# Reshaping a nanobody against a Dactylosporangium STAS domain

A threonine at the end of a helix, with an isoleucine just before it, marks this site on a STAS domain-containing protein from Dactylosporangium. The binder is a nanobody, and all structures and outcomes here come from computation rather than experiment.

Target: MGSDLTADREVTRGGPGPVRVTVRLRGLVDLGTQPILERALDEALAVRDVGEIEVDLSGLTLLDSTGIATILHAYRRGATRHIRVRAHGSTGMVHRVLDITGVLAVLTAED

Starting nanobody: QVQLQESGGGLVQPGGSLRLSCIASGRTESWFFEGWFRQVPGKERTFVSGIIWGFKFQYYVNSVKGRFTISRDRAKNTVYLQMNSLKPEDTAVYYCAALKFTLPEMYWGQGTQVTVSS

Computed backbone of the complex, before any changes:
Amino acid sequence: MGSDLTADREVTRGGPGPVRVTVRLRGLVDLGTQPILERALDEALAVRDVGEIEVDLSGLTLLDSTGIATILHAYRRGATRHIRVRAHGSTGMVHRVLDITGVLAVLTAED
Amino acid sequence: QVQLQESGGGLVQPGGSLRLSCIASGRTESWFFEGWFRQVPGKERTFVSGIIWGFKFQYYVNSVKGRFTISRDRAKNTVYLQMNSLKPEDTAVYYCAALKFTLPEMYWGQGTQVTVSS
């Protein structure tokens, strides 16, 4: 039951752009699993020289208000440190909620 | 039946300020999302600012960050958009919107005109 959400981190260095961290999510984000998501985002923000964090939502079947707030909090924390936090890959109801609330527009903005 | 009503629009010079209000009437609901969108004639309605309830996170489209502040007065069932340092490109009809926790159906107000012109 504590494995209802998995978060896998991939760090990309040595390319022409800033250090990028990809956080791949699979499963469900709700009140019970939110600490797993929060820890994964905290760890991504702590990666040395990170400039971009990409949250891959393609494996999620549920993202509730707790999860959306957690991602937005990481987005805001990243912005104060010049770290771009974005998200992609949402489908189904997850995508619909992110889209109609404007969260998707914020998390996919190019600056 | 829940109805949303905006107020506070008007004509203002560049650099000026306006405060929009959105009052919800009818049966009280727990909102997942409350926010503001705007529409320029001939274009799609676009996101301006929002609040995700339960976690008190406010967020903004990049073009308004630092100039606009969204807030809520729970006792009055009112959401505000404080708009400072207004620019001509902020000219639009502004709509408030709300989304329930239980249904992904957006409730919309009727809109209020904001015109920023010298």

Numbering runs sequentially along each chain, without an antibody scheme. Residues belong to the nanobody unless marked as the target's.

## Phe33 to Tyr, Tyr59 to Gly

In CDR1, Phe33 rests on target Thr101. In CDR2, Tyr59 hydrogen-bonds to that threonine's backbone and lies against target Leu72 and Val103. Would these changes help or hurt?

They are predicted to hurt badly, and no reliable pose emerges. Glycine gives up both ring and hydrogen bond, a likely cause, though Tyr33 may contribute.

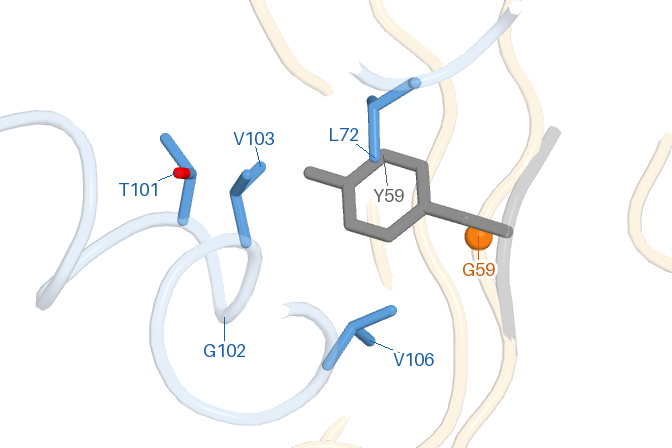
Tyr59 to Gly, overlaid on the earlier pose near target Leu72, Thr101 and Val103, with the old side chain gray, the new orange and target residues blue. These views use one predicted model apiece and draw its polar contacts as dashes; a bond that most other predictions lack is treated as absent in the text.

## Phe57 to Asp, Met106 to Ser

Phe57 in CDR2 covers target Ala69, His73 and Arg76, while Met106 in CDR3 meets target Ile100. Do these changes make a better or worse binder?

Neither; predicted binding stays comparable. Asp57 forms a salt bridge with target Arg76, perhaps offsetting the lost ring, while Ser106 only grazes target Ile100.

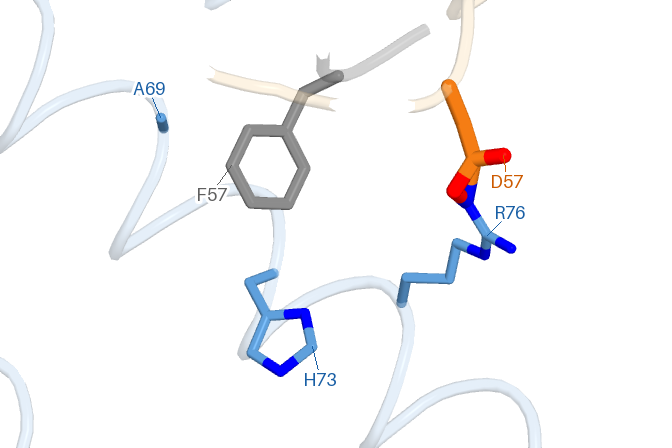
Phe57 to Asp, with target Ala69, His73 and Arg76.

## Phe32 to Leu, Phe57 to Leu

Phe32 in CDR1 touches target Ser65, Ile68, Val97 and Thr101, and Phe57 lies along the helix bearing target His73. Is this pair affinity-enhancing, affinity-reducing or neutral?

Neutral, by prediction. Leu32 retains only target Ser65, while Leu57 keeps the ring's partners and adds target Leu72. Neither ring seems essential.

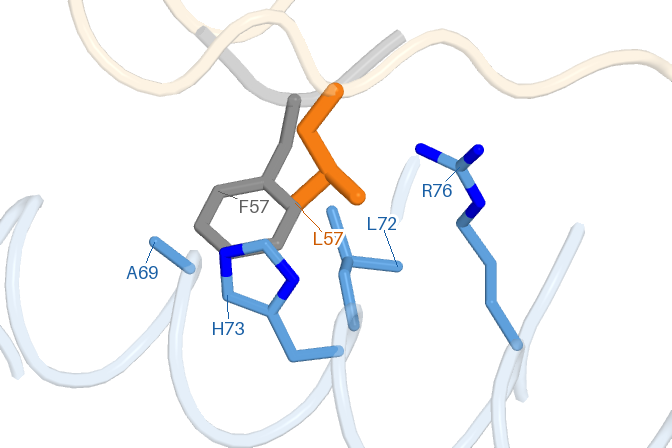
Phe57 to Leu, with target Ala69, Leu72, His73 and Arg76.

## Phe57 to Leu, Tyr59 to Arg

These changes replace the rings beside target His73 and Leu72. Should we worry about binding?

Yes, it is predicted to worsen. The pose shifts, Leu57 moves to target Leu72 and Val106, and Arg59 makes only glancing contacts, without the backbone hydrogen bond. Leu57 is tolerated in the previous step, so suspicion falls on arginine's charge in a hydrophobic patch.

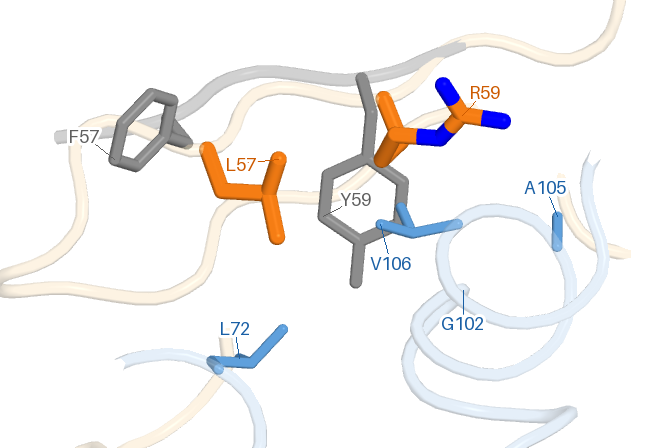
Tyr59 to Arg and Phe57 to Leu near target Leu72, Gly102, Ala105 and Val106, with the old binder overlaid on the new pose.

## Phe55 to His, Leu99 to Val

Phe55 in CDR2 touches target Thr66 and Ala69, and Leu99 in CDR3 touches target Ile100. Do these changes damage binding?

They don't; predicted binding improves, and both are kept. His55 adds target Ser65, while Val99 holds its predecessor's contact. A polar ring may suit the nearby hydroxyls, but neither change is tested alone.

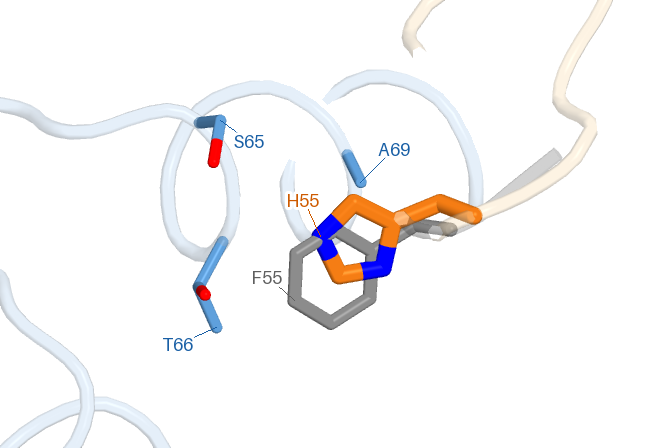
Phe55 to His, with target Ser65, Thr66 and Ala69.

## Tyr59 to Ser, Leu103 to Ile

Tyr59 bridges target Leu72, Val103 and the Thr101 backbone; Leu103 in CDR3 has no lasting contact. Would this variant bind better or worse than the best design so far?

Far worse, the prediction says, with no dependable pose. Serine keeps a hydroxyl but is probably too short to replace tyrosine.

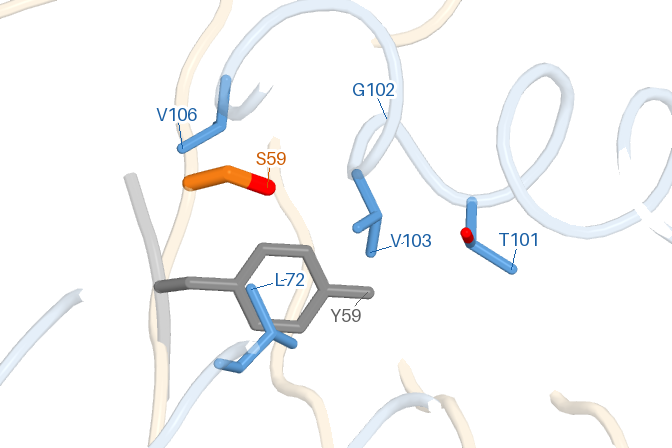
Tyr59 to Ser, with target Leu72, Thr101 and Val103.

## Ile52 to Phe, Leu103 to Ile

Ile52 in CDR2 meets target Ser65 and Ile68, while Leu103 stays off the interface. Would this pair help or hurt?

It is predicted to hurt. Phe52 reaches target Ile68, Leu72, Thr101 and Val103, and Ile103 makes no stable contact. The ring may crowd Tyr59's patch, or Ile103 may disturb its loop.

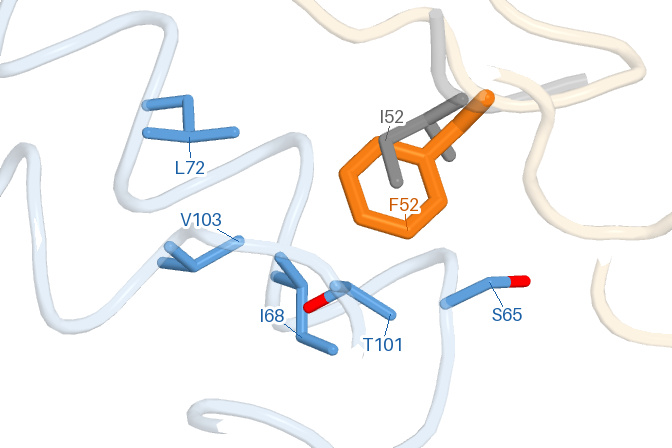
Ile52 to Phe, with target Ser65, Ile68, Leu72, Thr101 and Val103.

## Phe33 to Met, Glu34 to Leu

Phe33 leans on target Thr101, and its neighbor Glu34 has no regular partner on the target. Is the result a better or worse binder?

A better one, as modelled, and both changes carry forward. Met33 keeps the contact, and Leu34 gains none. Val99 now reaches target Thr101, and Ile52 trades target Ile68 for Leu72, so the benefit may be an indirect resettling of the loops.

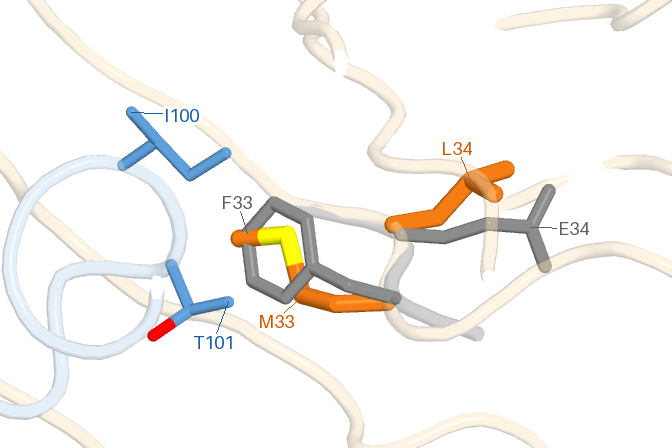
Phe33 to Met and Glu34 to Leu, with target Ile100 and Thr101.

## Phe32 to Leu, Phe57 to Thr

Phe32 now spans target Asp64, Ser65, Ile68, Val97 and Thr101, and Phe57 covers target Leu72, His73 and Arg76. Do these changes enhance affinity, reduce it or leave it alone?

They enhance predicted affinity, and both are adopted. Leu32 keeps target Ser65, Ile68 and Thr101, Thr57 meets target Ala69 and Leu72, and Ile52 regains target Ile68. Gln58 loses a backbone hydrogen bond to target Arg76. These contacts don't explain the gain.

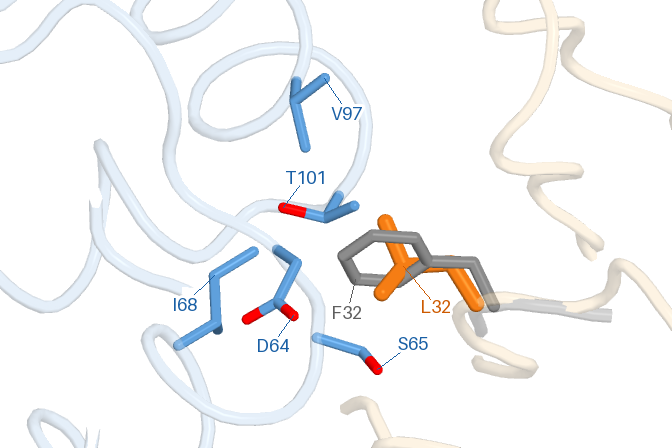
Phe32 to Leu, with target Asp64, Ser65, Ile68, Val97 and Thr101.

## Met33 to Asn, Gln58 to Met

Met33 sits against target Thr101, while Gln58 in CDR2 brushes target Arg76. Is there cause for worry?

Yes, predicted binding weakens. Asn33 adds a hydrogen bond to the target's Thr101 backbone, and Met58 remains marginal. The contacts offer no clear reason for the loss.

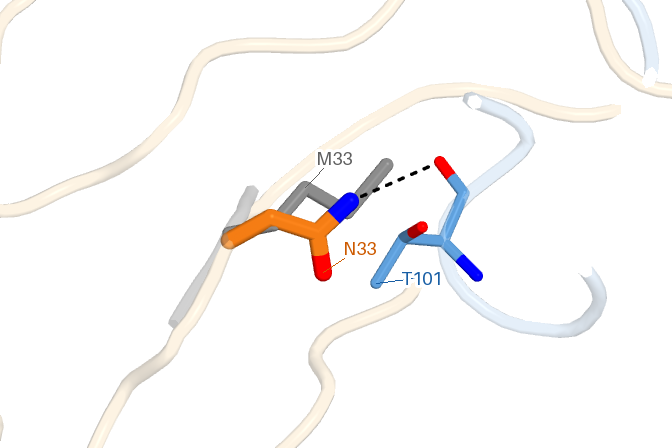
Met33 to Asn, with target Thr101.

## Leu32 to Val, Val99 to Asp

Leu32 contacts target Ser65, Ile68 and Thr101, and Val99 adjoins target Ile100 and Thr101. Does binding suffer?

It does, severely, in the prediction. Val32 reaches only target Ser65, while Asp99 keeps valine's neighbors. Burying a charge against isoleucine is probably costly, and lost framework contacts from Phe47 and Lys65 may add to the damage.

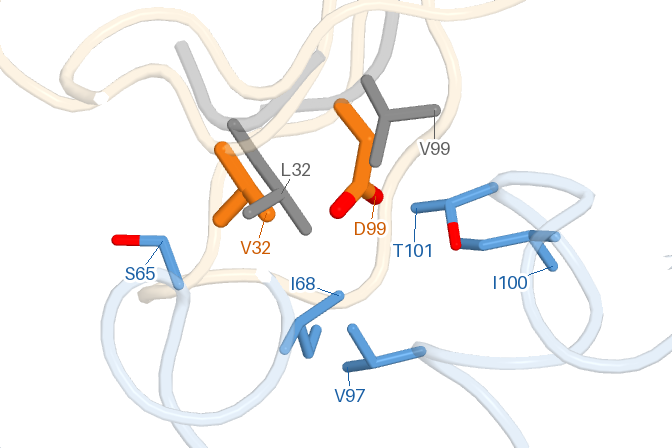
Leu32 to Val and Val99 to Asp, with target Ser65, Ile68, Ile100 and Thr101.

## Leu32 to Asn, Tyr59 to Trp

Leu32 lies by target Ser65, Ile68 and Thr101, and Tyr59 by target Leu72 and Val103. Would this variant beat the best design so far or trail it?

It is predicted to trail. Trp59 preserves the backbone hydrogen bond and extends to target Val106, but Phe47, Ile52 and His55 lose contacts, and Asn32 hardly reaches target Ser65. Either the larger ring or the lost leucine could be responsible.

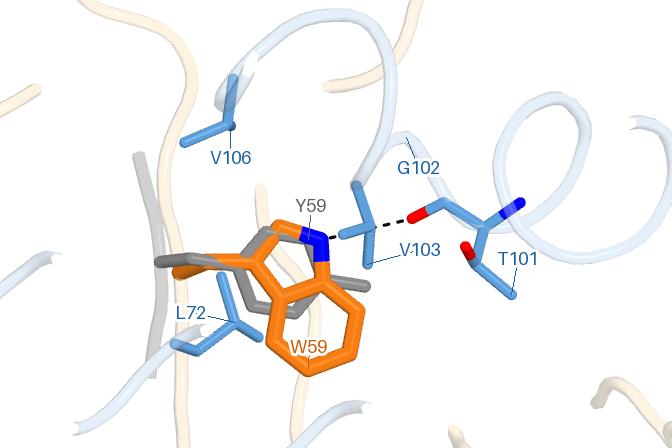
Tyr59 to Trp, with target Leu72, Thr101, Val103 and Val106.

## His55 to Asn, Tyr59 to Thr

His55 now hydrogen-bonds to target Thr66, and Tyr59 to the target's Thr101 backbone. Would replacing them help or hurt?

It is predicted to hurt greatly, leaving no credible pose. This echoes glycine and serine at position 59, suggesting small side chains cannot fill that space.

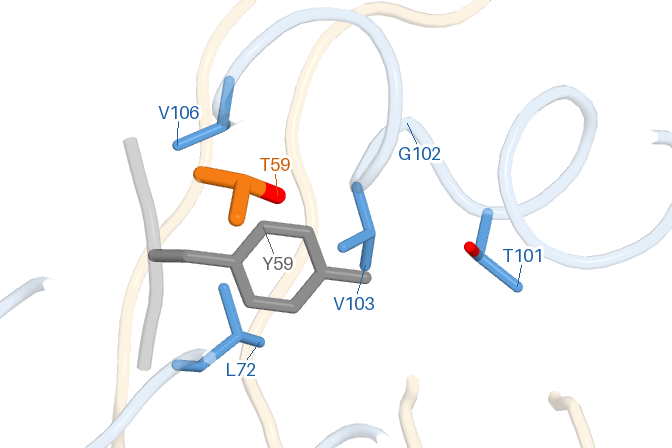
Tyr59 to Thr, with target Leu72, Thr101 and Val103.

## Trp31 to Leu, Thr57 to Phe, Pro104 to Leu, Met106 to Gln

Trp31 in CDR1 has no persistent contact, and Thr57 touches target Ala69 and Leu72. In CDR3, Pro104 meets target Met93, Arg96, Val97 and Ile100, the last shared with Met106. Do these changes yield a better or worse binder?

A better one, by computation, and all are kept. Leu104's backbone hydrogen-bonds to target Arg96, and Gln106 to the target's Ile100 backbone. Phe57 again covers target His73 and Arg76, Gln58's backbone bond returns, and Leu31 stays clear. The added hydrogen bonds plausibly help, though no change is isolated.

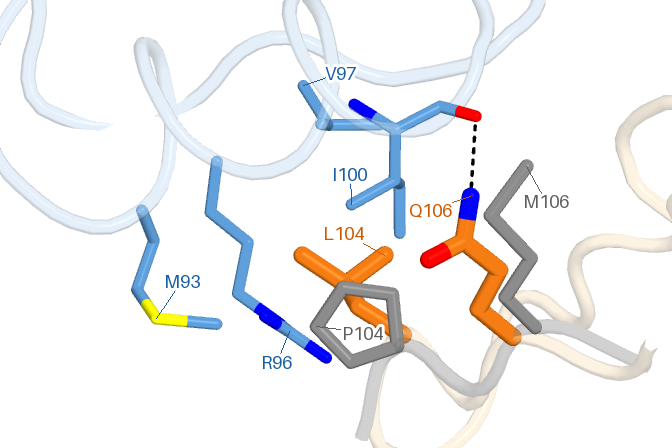
Pro104 to Leu and Met106 to Gln, with target Met93, Arg96, Val97 and Ile100.

## Met33 to Ser, Gln58 to Glu

Met33 touches target Thr101, and Gln58's backbone bonds to target Arg76. Is this variant affinity-enhancing, affinity-reducing or neutral?

It is modelled as neutral and not adopted. Ser33 maintains the contact, and Glu58 adds a salt bridge to target Arg76. As with Asp57, the charge pair brings no evident gain, perhaps because water competes for it.

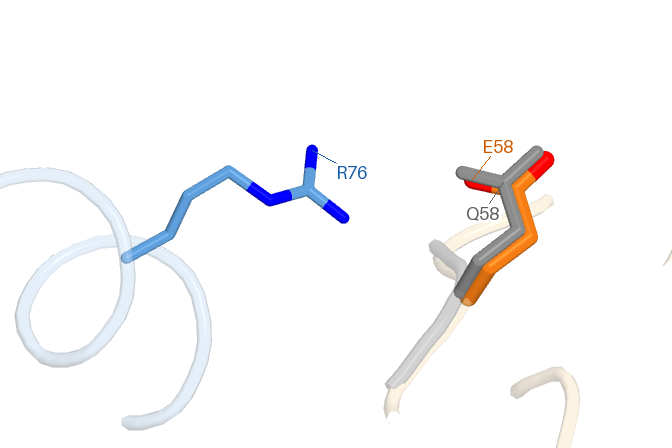
Gln58 to Glu, with target Arg76.

## His55 to Ser, Phe57 to Gly, Val99 to Arg, Gln106 to Ile

His55 and Phe57 line the helix carrying target Thr66 and His73, while Val99 and Gln106 flank target Ile100. Should we fear for binding?

Yes, it is predicted to worsen greatly, in a different pose. Ser55 bonds to the target's Glu110 backbone and Arg99 to its Thr101 backbone. Gly57 loses contact, and Ile106 only skims target Thr101. Stripping two rings while adding a bulky charge probably undoes the original fit.

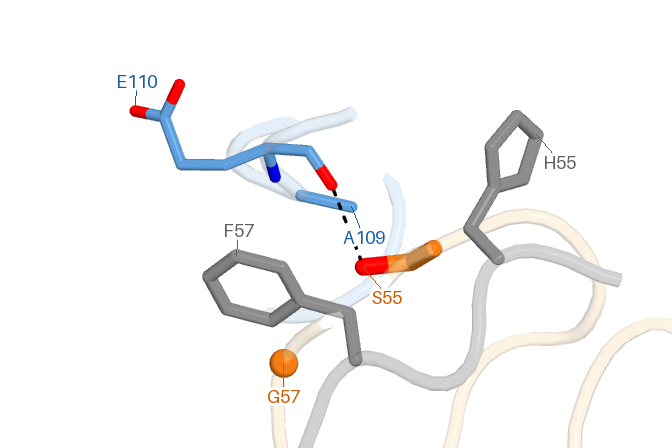
His55 to Ser and Phe57 to Gly near target Ala109 and Glu110, with the old binder overlaid on the new pose.

## What does this target want?

The best design overall comes from the step introducing Leu104 and Gln106. It is predicted to bind far better than the start, with a confidently modelled interface.

Final nanobody: QVQLQESGGGLVQPGGSLRLSCIASGRTESLLMLGWFRQVPGKERTFVSGIIWGHKFQYYVNSVKGRFTISRDRAKNTVYLQMNSLKPEDTAVYYCAAVKFTLLEQYWGQGTQVTVSS

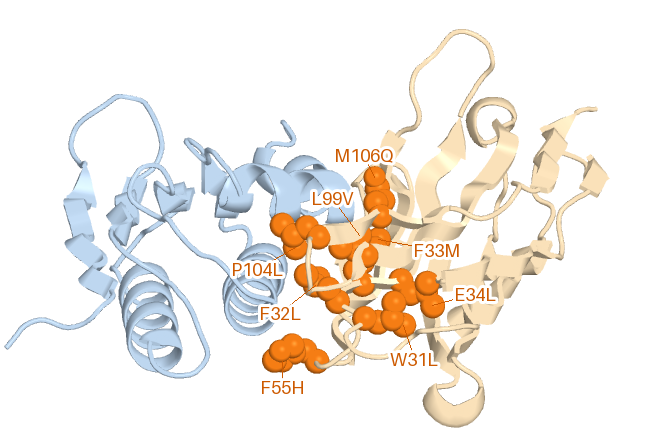
The final complex, with the target pale blue, the binder pale orange and side chains that differ from the start as orange spheres.

The predictions favor Tyr59 above all, its ring against target Leu72 and Val103 and its hydrogen bond to the target's Thr101 backbone. Every variant replacing it fares worse, though each carries another change. Around it, they favor hydrophobic support from Phe47 and Ile52, with Met33 and a small nonpolar Val99 closing around target Thr101.

At the edges, the favored design uses polar contacts: His55 with target Thr66, Lys65 with target Tyr75, Gln106 with the target's Ile100 backbone, and Leu104's backbone with target Arg96. Position 57 accepts varied side chains, and position 32 suits leucine or phenylalanine.

The predictions argue against small residues at 59, charge at 59 or 99, and possibly extra bulk at 52. Salt bridges to target Arg76 show no net benefit, and more contacts alone do not mean better predicted binding.